Interviewer: The target is an Imm33-like domain-containing protein: MQEFIEEQKLLCEEFDSAYIKVNADDEVAIAVQTLDREPIVGIRKKVEAGSKVAWYIYGGELDEGEENLFEIVTITQLLEIFPDVMPYLALEEGFRFMIDQDDYEDVWKADS

The starting binder is a nanobody: EVQLVESGGGLVQAGGSLRLSCVASGINFSLARMAWYRQPPGNERDWVATILGSLLFYADSVKGRFTVSRDNAKNTLYLQMNSLEPEDTATYYCWDYNRRIWGQGTLVTVSS

Folding the sequences together gives this model.
Amino acid sequence: MQEFIEEQKLLCEEFDSAYIKVNADDEVAIAVQTLDREPIVGIRKKVEAGSKVAWYIYGGELDEGEENLFEIVTITQLLEIFPDVMPYLALEEGFRFMIDQDDYEDVWKADS
Amino acid sequence: EVQLVESGGGLVQAGGSLRLSCVASGINFSLARMAWYRQPPGNERDWVATILGSLLFYADSVKGRFTVSRDNAKNTLYLQMNSLEPEDTATYYCWDYNRRIWGQGTLVTVSS
């Protein structure tokens, strides 16, 4: 966790985002069945009442119906299995990222 | 050079069991991020199960019947398939998320 904090702050500065602290027990949604696809996509959405989940992570493009297949994991679990996304998780609501294994990176804030 | 080779497929009657193996060859191979997929005859490849570090994920259609495991000393990923149904008939493939490679597949035929 602490090894990502400086990188998270630097990314927020680079892309003109507020810094949103990432806690070990925070939850993210991940569409496991899509992870064979690239790029890996992350979307930070507004947190709905009664939910803890802001980030949605998937691979490639979601097919119709796949938006119901997200699994919930904690940041601690995510760090073990998918650390490549950790630097981006402090970006504020409205941000999106795309990454792949060839050092491709795209980060932007969507206007909703 | 890294290769994945599946084995253990065959003909089995409904209600039966099979254990599939996926043997990885190559120096310093890791089974930390692997999956099983299947392709029914004449259909697209479907996700079956994923192992990411210590976490296991299963498609709803196989939950409670299939179990993924691995033996790192043998560089082998396993899929234990119980209570097989005719709808499980497919060629089964293993997938390595890190190297993004497929095995060549092993055919499972479940007869009524």

Where do they meet?

Designer: Every structure and binding effect here is inferred by computation, not observed. The target offers a hydrophobic patch around V32, L35, V73, I81 and F82, bordered by acidic D36, E38, E71 and E80 and polar Q101. The nanobody engages it mainly through CDR2, CDR3 and framework residues Y37 and W47. Numbering is sequential along each chain, not an antibody scheme.

Interviewer: What does Y97L do in the binder's CDR3?

Designer: Y97 rests against target L35 and D36 and makes a backbone hydrogen bond to Q101. With leucine, predicted affinity is about the same, so the starting design remains the parent sequence, the best so far. L97 keeps only the L35 contact, while binder Y37 gains a hydrogen bond to the backbone of target Q33, which may offset the losses.

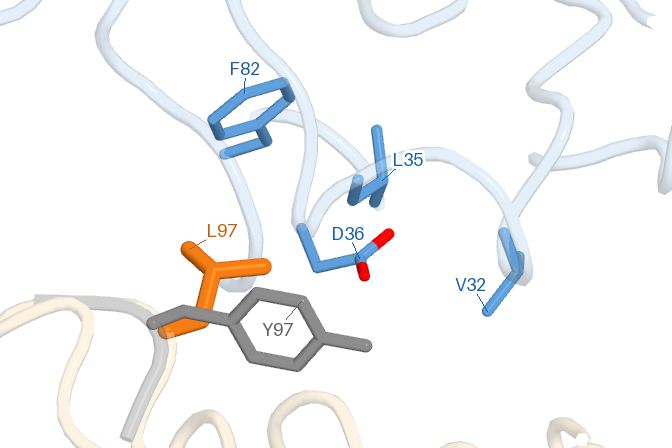
Y97L beside target V32, L35, D36 and F82, with the old side chain gray, the new one orange and target residues blue. Each close-up shows one of several predicted models, with close polar atoms joined by dashes; the discussion ignores those that don't recur across predictions.

Interviewer: And L52W+S54K+W95Q?

Designer: In CDR2, L52 touches target I81 and S54 hydrogen-bonds to E80, while CDR3's W95 lies against target D36. Predicted affinity is far lower. No reliable bound arrangement emerges, so there are no new contacts to interpret, and no single change can be blamed.

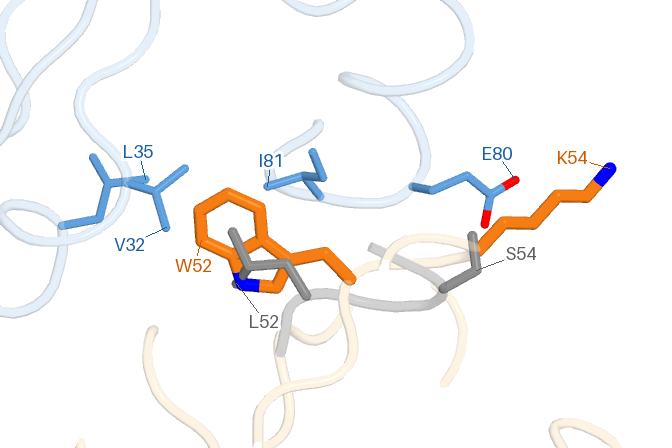
L52W and S54K near target V32, L35, E80 and I81.

Interviewer: What about G53Y, also in CDR2?

Designer: G53 only grazes target E80 and I81. Tyrosine is predicted to impair binding and is not kept. The variant's placement is uncertain; perhaps the loop needs glycine's flexibility or has no room for a ring.

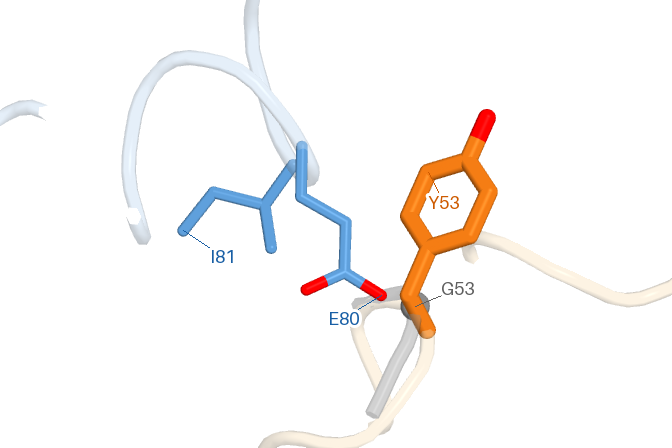
G53Y beside target E80 and I81.

Interviewer: How does N98D fare in CDR3?

Designer: N98 makes only marginal contact with target Q101. The change is predicted to improve binding and enters the parent sequence. D98 forms a backbone hydrogen bond to Q101, although binder R33 loses its contact with target F82. The benefit may come from how the loop sits rather than from the charge itself.

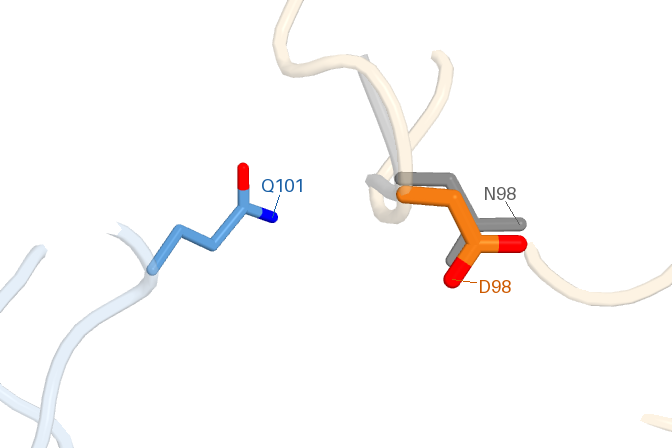
N98D beside target Q101.

Interviewer: What happens with A32G+L52F+D98N?

Designer: A32 in CDR1 has no persistent target contact, L52 touches target I81, and D98 has that bond to Q101. Predicted affinity is far higher, and this becomes the parent sequence, with asparagine restored at 98. F52 reaches both L35 and I81 on the target, while binder L55 adds contact with E80 and binder F57 with I81. G32 makes no lasting contact, and N98 just brushes Q101. The larger ring plausibly fills the hydrophobic patch better, but this variant cannot separate the three changes.

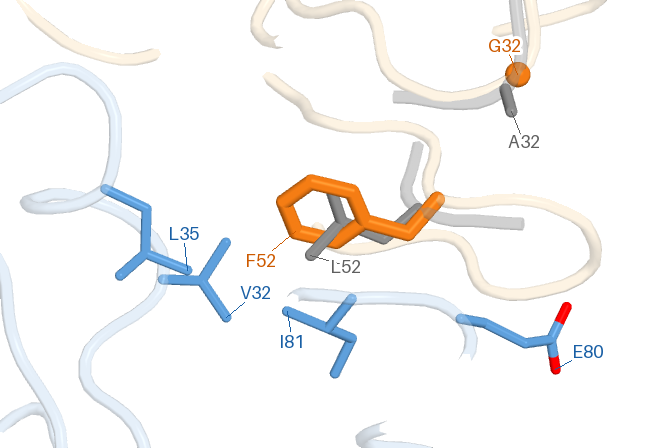
L52F and A32G with target V32, L35, E80 and I81.

Interviewer: And S30D in CDR1?

Designer: S30 has no consistent contact with the target. Aspartate gives higher predicted affinity, so the parent sequence now carries S30D+A32G+L52F. D30 has no steady partner either, and the contacts do not explain the gain.

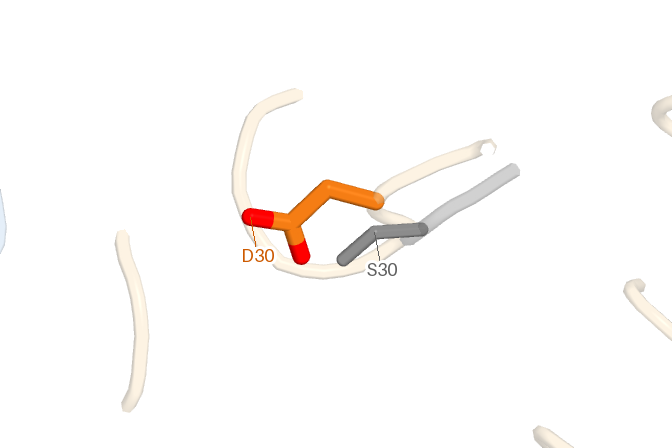
S30D, with no target residue close enough to be drawn.

Interviewer: Back in CDR3, what does Y97R do?

Designer: Y97 still lies against target L35 and D36, with its backbone bond to Q101. Arginine is predicted to impair binding severely. R97 hydrogen-bonds to the L35 backbone and touches F82, while binder R100 loses its bond to the backbone of target D36. Since leucine is tolerated in the starting design, the trouble may be a charged group beside hydrophobic surface, along with the disturbance to R100.

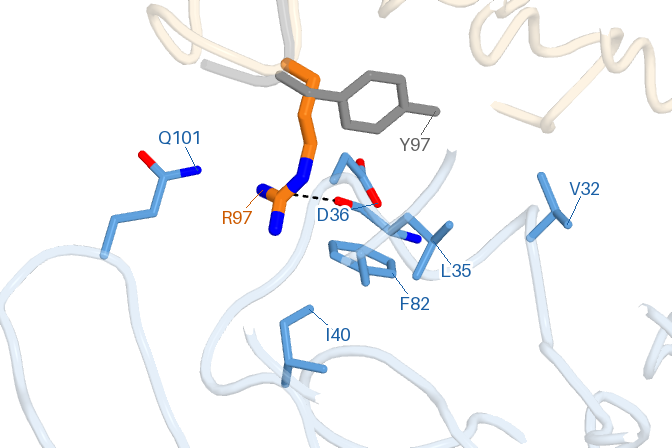
Y97R among target V32, L35, D36, I40, F82 and Q101.

Interviewer: What about R100W in the same loop?

Designer: R100 forms a salt bridge with target E38, hydrogen-bonds to the D36 backbone and leans on E38 and Q101. Predicted affinity is lower with tryptophan. W100 spreads over target D36, R37, E38 and Q101 but makes neither polar link, and binder Y97 loses contact with D36. Broad packing apparently cannot replace a positive charge at this acidic edge.

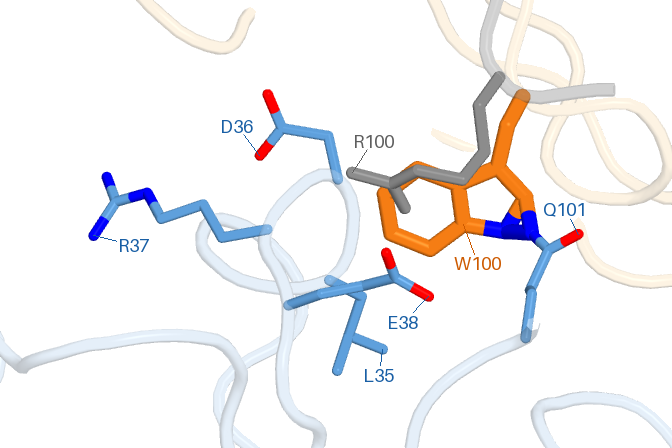
R100W beside target L35, D36, R37, E38 and Q101.

Interviewer: How does R33N in CDR1 compare?

Designer: In the current parent sequence, R33 hydrogen-bonds to the backbone of target I81. The change is predicted to impair binding. N33 scarcely reaches E80 and I81, suggesting that asparagine, though able to donate a hydrogen bond, is too short to make this one.

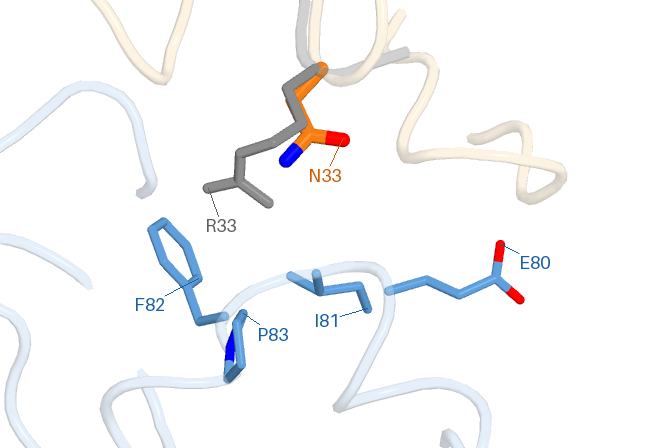
R33N near target E80, I81, F82 and P83.

Interviewer: And L55Y+N98D+R100D?

Designer: L55 in CDR2 sits against target Q77, E80 and I81. N98 now has a backbone hydrogen bond to target Q101, and R100 holds its links to D36 and E38. This variant's predicted affinity is far lower, and it has no dependable position on the target. Aspartate at 100 could repel E38, but the changes are not separated here. N98D's earlier benefit does not guarantee one in this setting.

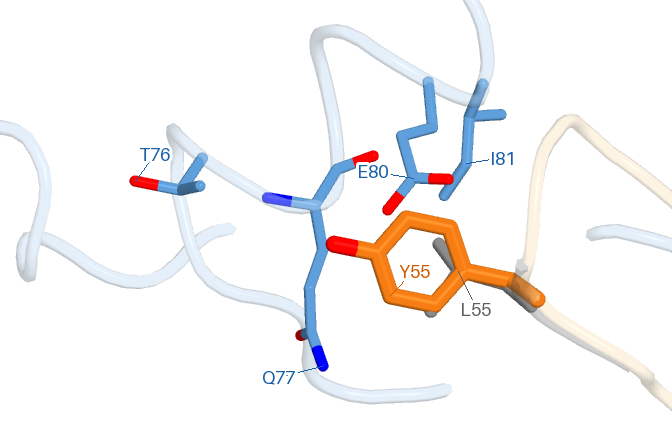
L55Y, with the variant laid onto the parent sequence's pose, beside target T76, Q77, E80 and I81.

Interviewer: What does F57L do in CDR2?

Designer: F57 spans target V32, E71, V73 and I81. Leucine is predicted to impair binding greatly, so phenylalanine stays. The modelled complex is too uncertain to give new contacts. Leucine is hydrophobic too, so the likely requirement is the ring's broad, flat reach across these residues.

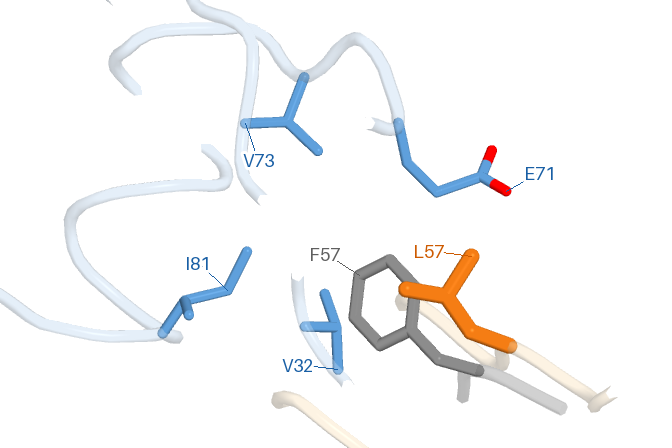
F57L with target V32, E71, V73 and I81.

Interviewer: How about R33K+F52W+R100I?

Designer: R33 bonds to the target's I81 backbone, F52 covers L35 and I81, and R100 engages D36, E38 and Q101. Together the changes give far lower predicted affinity, with no trustworthy binding geometry. Isoleucine cannot form a salt bridge, lysine is shorter than arginine, and tryptophan may crowd the patch. Any of these could contribute.

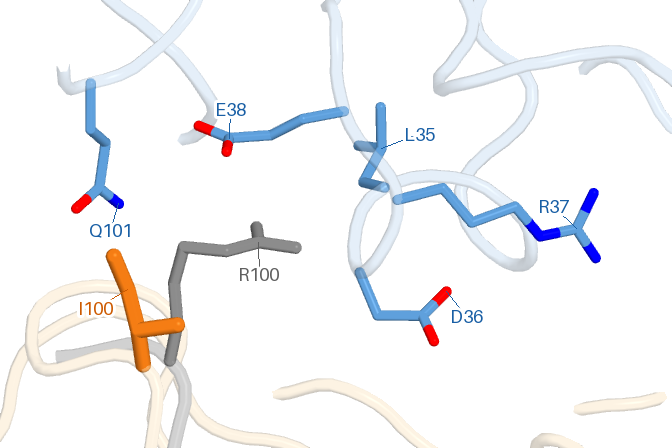
R100I, with the variant laid onto the parent sequence's pose, beside target L35, D36, R37, E38 and Q101.

Interviewer: What happens with R33Y+S54Y+N98V?

Designer: All three original residues make hydrogen bonds to the target: R33 to I81, S54 to E80 and N98 to Q101. The combination is predicted to impair binding sharply. The nanobody sits differently, with Y33 touching target P83 and bonding to D84, Y54 bonding to the Q101 backbone and touching D103, and V98 skimming L79 and P83. The original bonds may collectively help set its orientation.

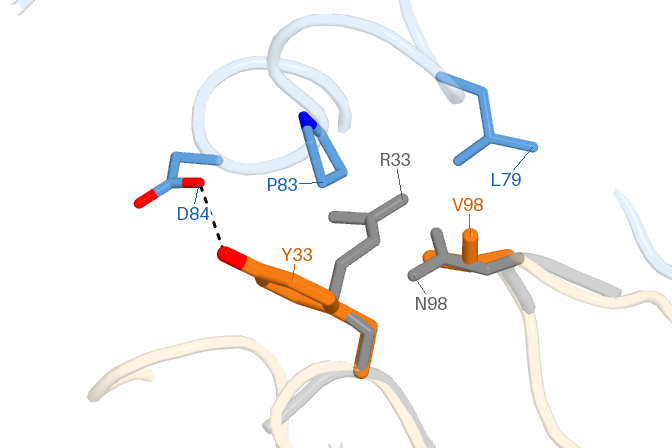
R33Y and N98V, with the old binder laid onto the new pose, near target L79, P83 and D84.

Interviewer: And N28S+D30S+F52L?

Designer: N28 and D30 in CDR1 lack steady target contacts, while F52 lies on target L35 and I81. Predicted affinity is far lower, and the nanobody cannot be placed with confidence. This undoes two retained changes while keeping G32, which hints that the glycine is insufficient alone, although N28S clouds that reading.

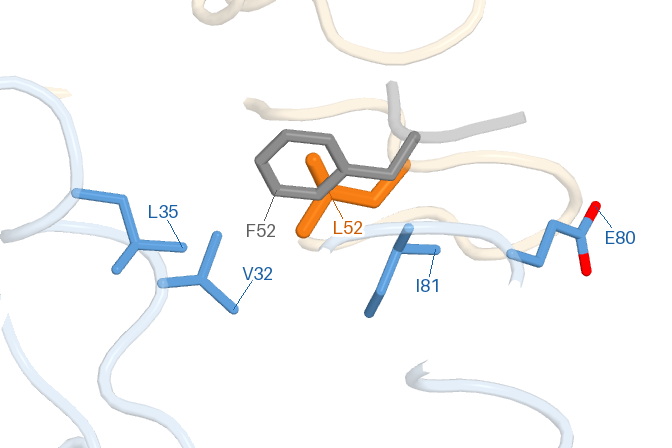
F52L near target V32, L35, E80 and I81.

Interviewer: What does F52I do on its own?

Designer: It replaces the same ring over target L35 and I81, and is predicted to impair binding strongly. No convincing complex emerges. As a single change, it shows that position 52 matters in these predictions. Isoleucine is smaller and branches near the backbone, so it probably cannot cover the patch as phenylalanine does.

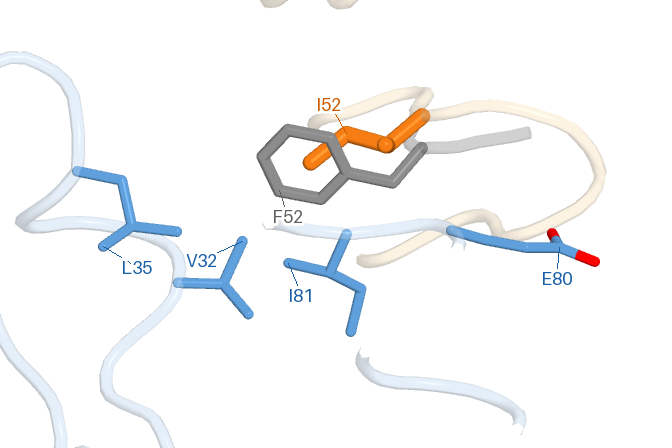
F52I near target V32, L35, E80 and I81.

Interviewer: How does R33L fare?

Designer: R33 supplies the hydrogen bond to the target's I81 backbone. With leucine, predicted affinity is lower, and the parent sequence stands. L33 nestles against target L35, I81 and F82, and the nanobody shifts. Binder F52 trades L35 for target I30, V73 and F82, while binder S54 loses its bonds to E80. The added hydrophobic contact seems not to repay the lost polar anchors.

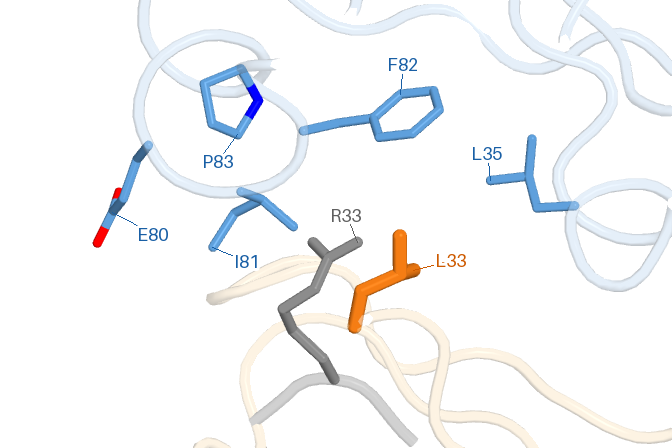
R33L among target L35, E80, I81, F82 and P83.

Interviewer: Which design comes out best overall?

Designer: The one carrying S30D+A32G+L52F, with a confidently modelled interface and far higher predicted affinity than the start: EVQLVESGGGLVQAGGSLRLSCVASGINFDLGRMAWYRQPPGNERDWVATIFGSLLFYADSVKGRFTVSRDNAKNTLYLQMNSLEPEDTATYYCWDYNRRIWGQGTLVTVSS

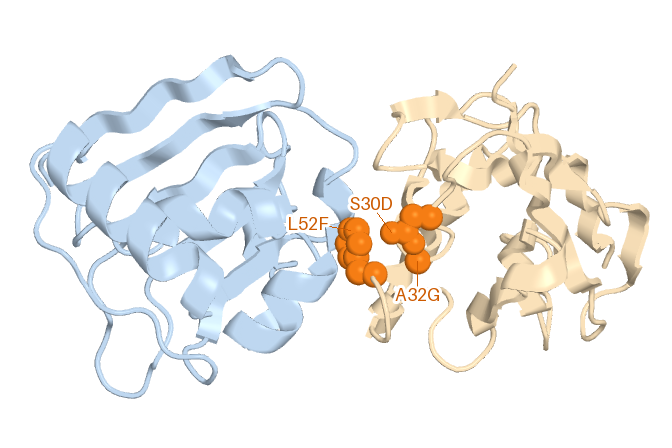
The whole final complex, with the target pale blue, the binder pale orange and side chains that differ from the start as orange spheres.

Interviewer: What does this target want from a binder?

Designer: The predictions favor phenylalanines at binder positions 52 and 57, covering target V32, L35, V73 and I81. Around them they favor long, positive hydrogen-bond donors: R100 for target E38 and the D36 backbone, and R33 for the I81 backbone. Binder position 97 suits tyrosine and, in the starting design, leucine. Glycine is preferred to tyrosine at 53, and aspartate to serine at 30, the latter without an evident contact.

The best model also keeps binder S54 and L55 at target E80, Y37 and W95 at D36, W47 and T50 at V32, and N98 at Q101, though their individual importance is less clear. The predictions disfavor smaller aliphatic replacements for the two rings, arginine at 97, and giving up the arginines' polar links at 33 or 100 for more hydrophobic contact.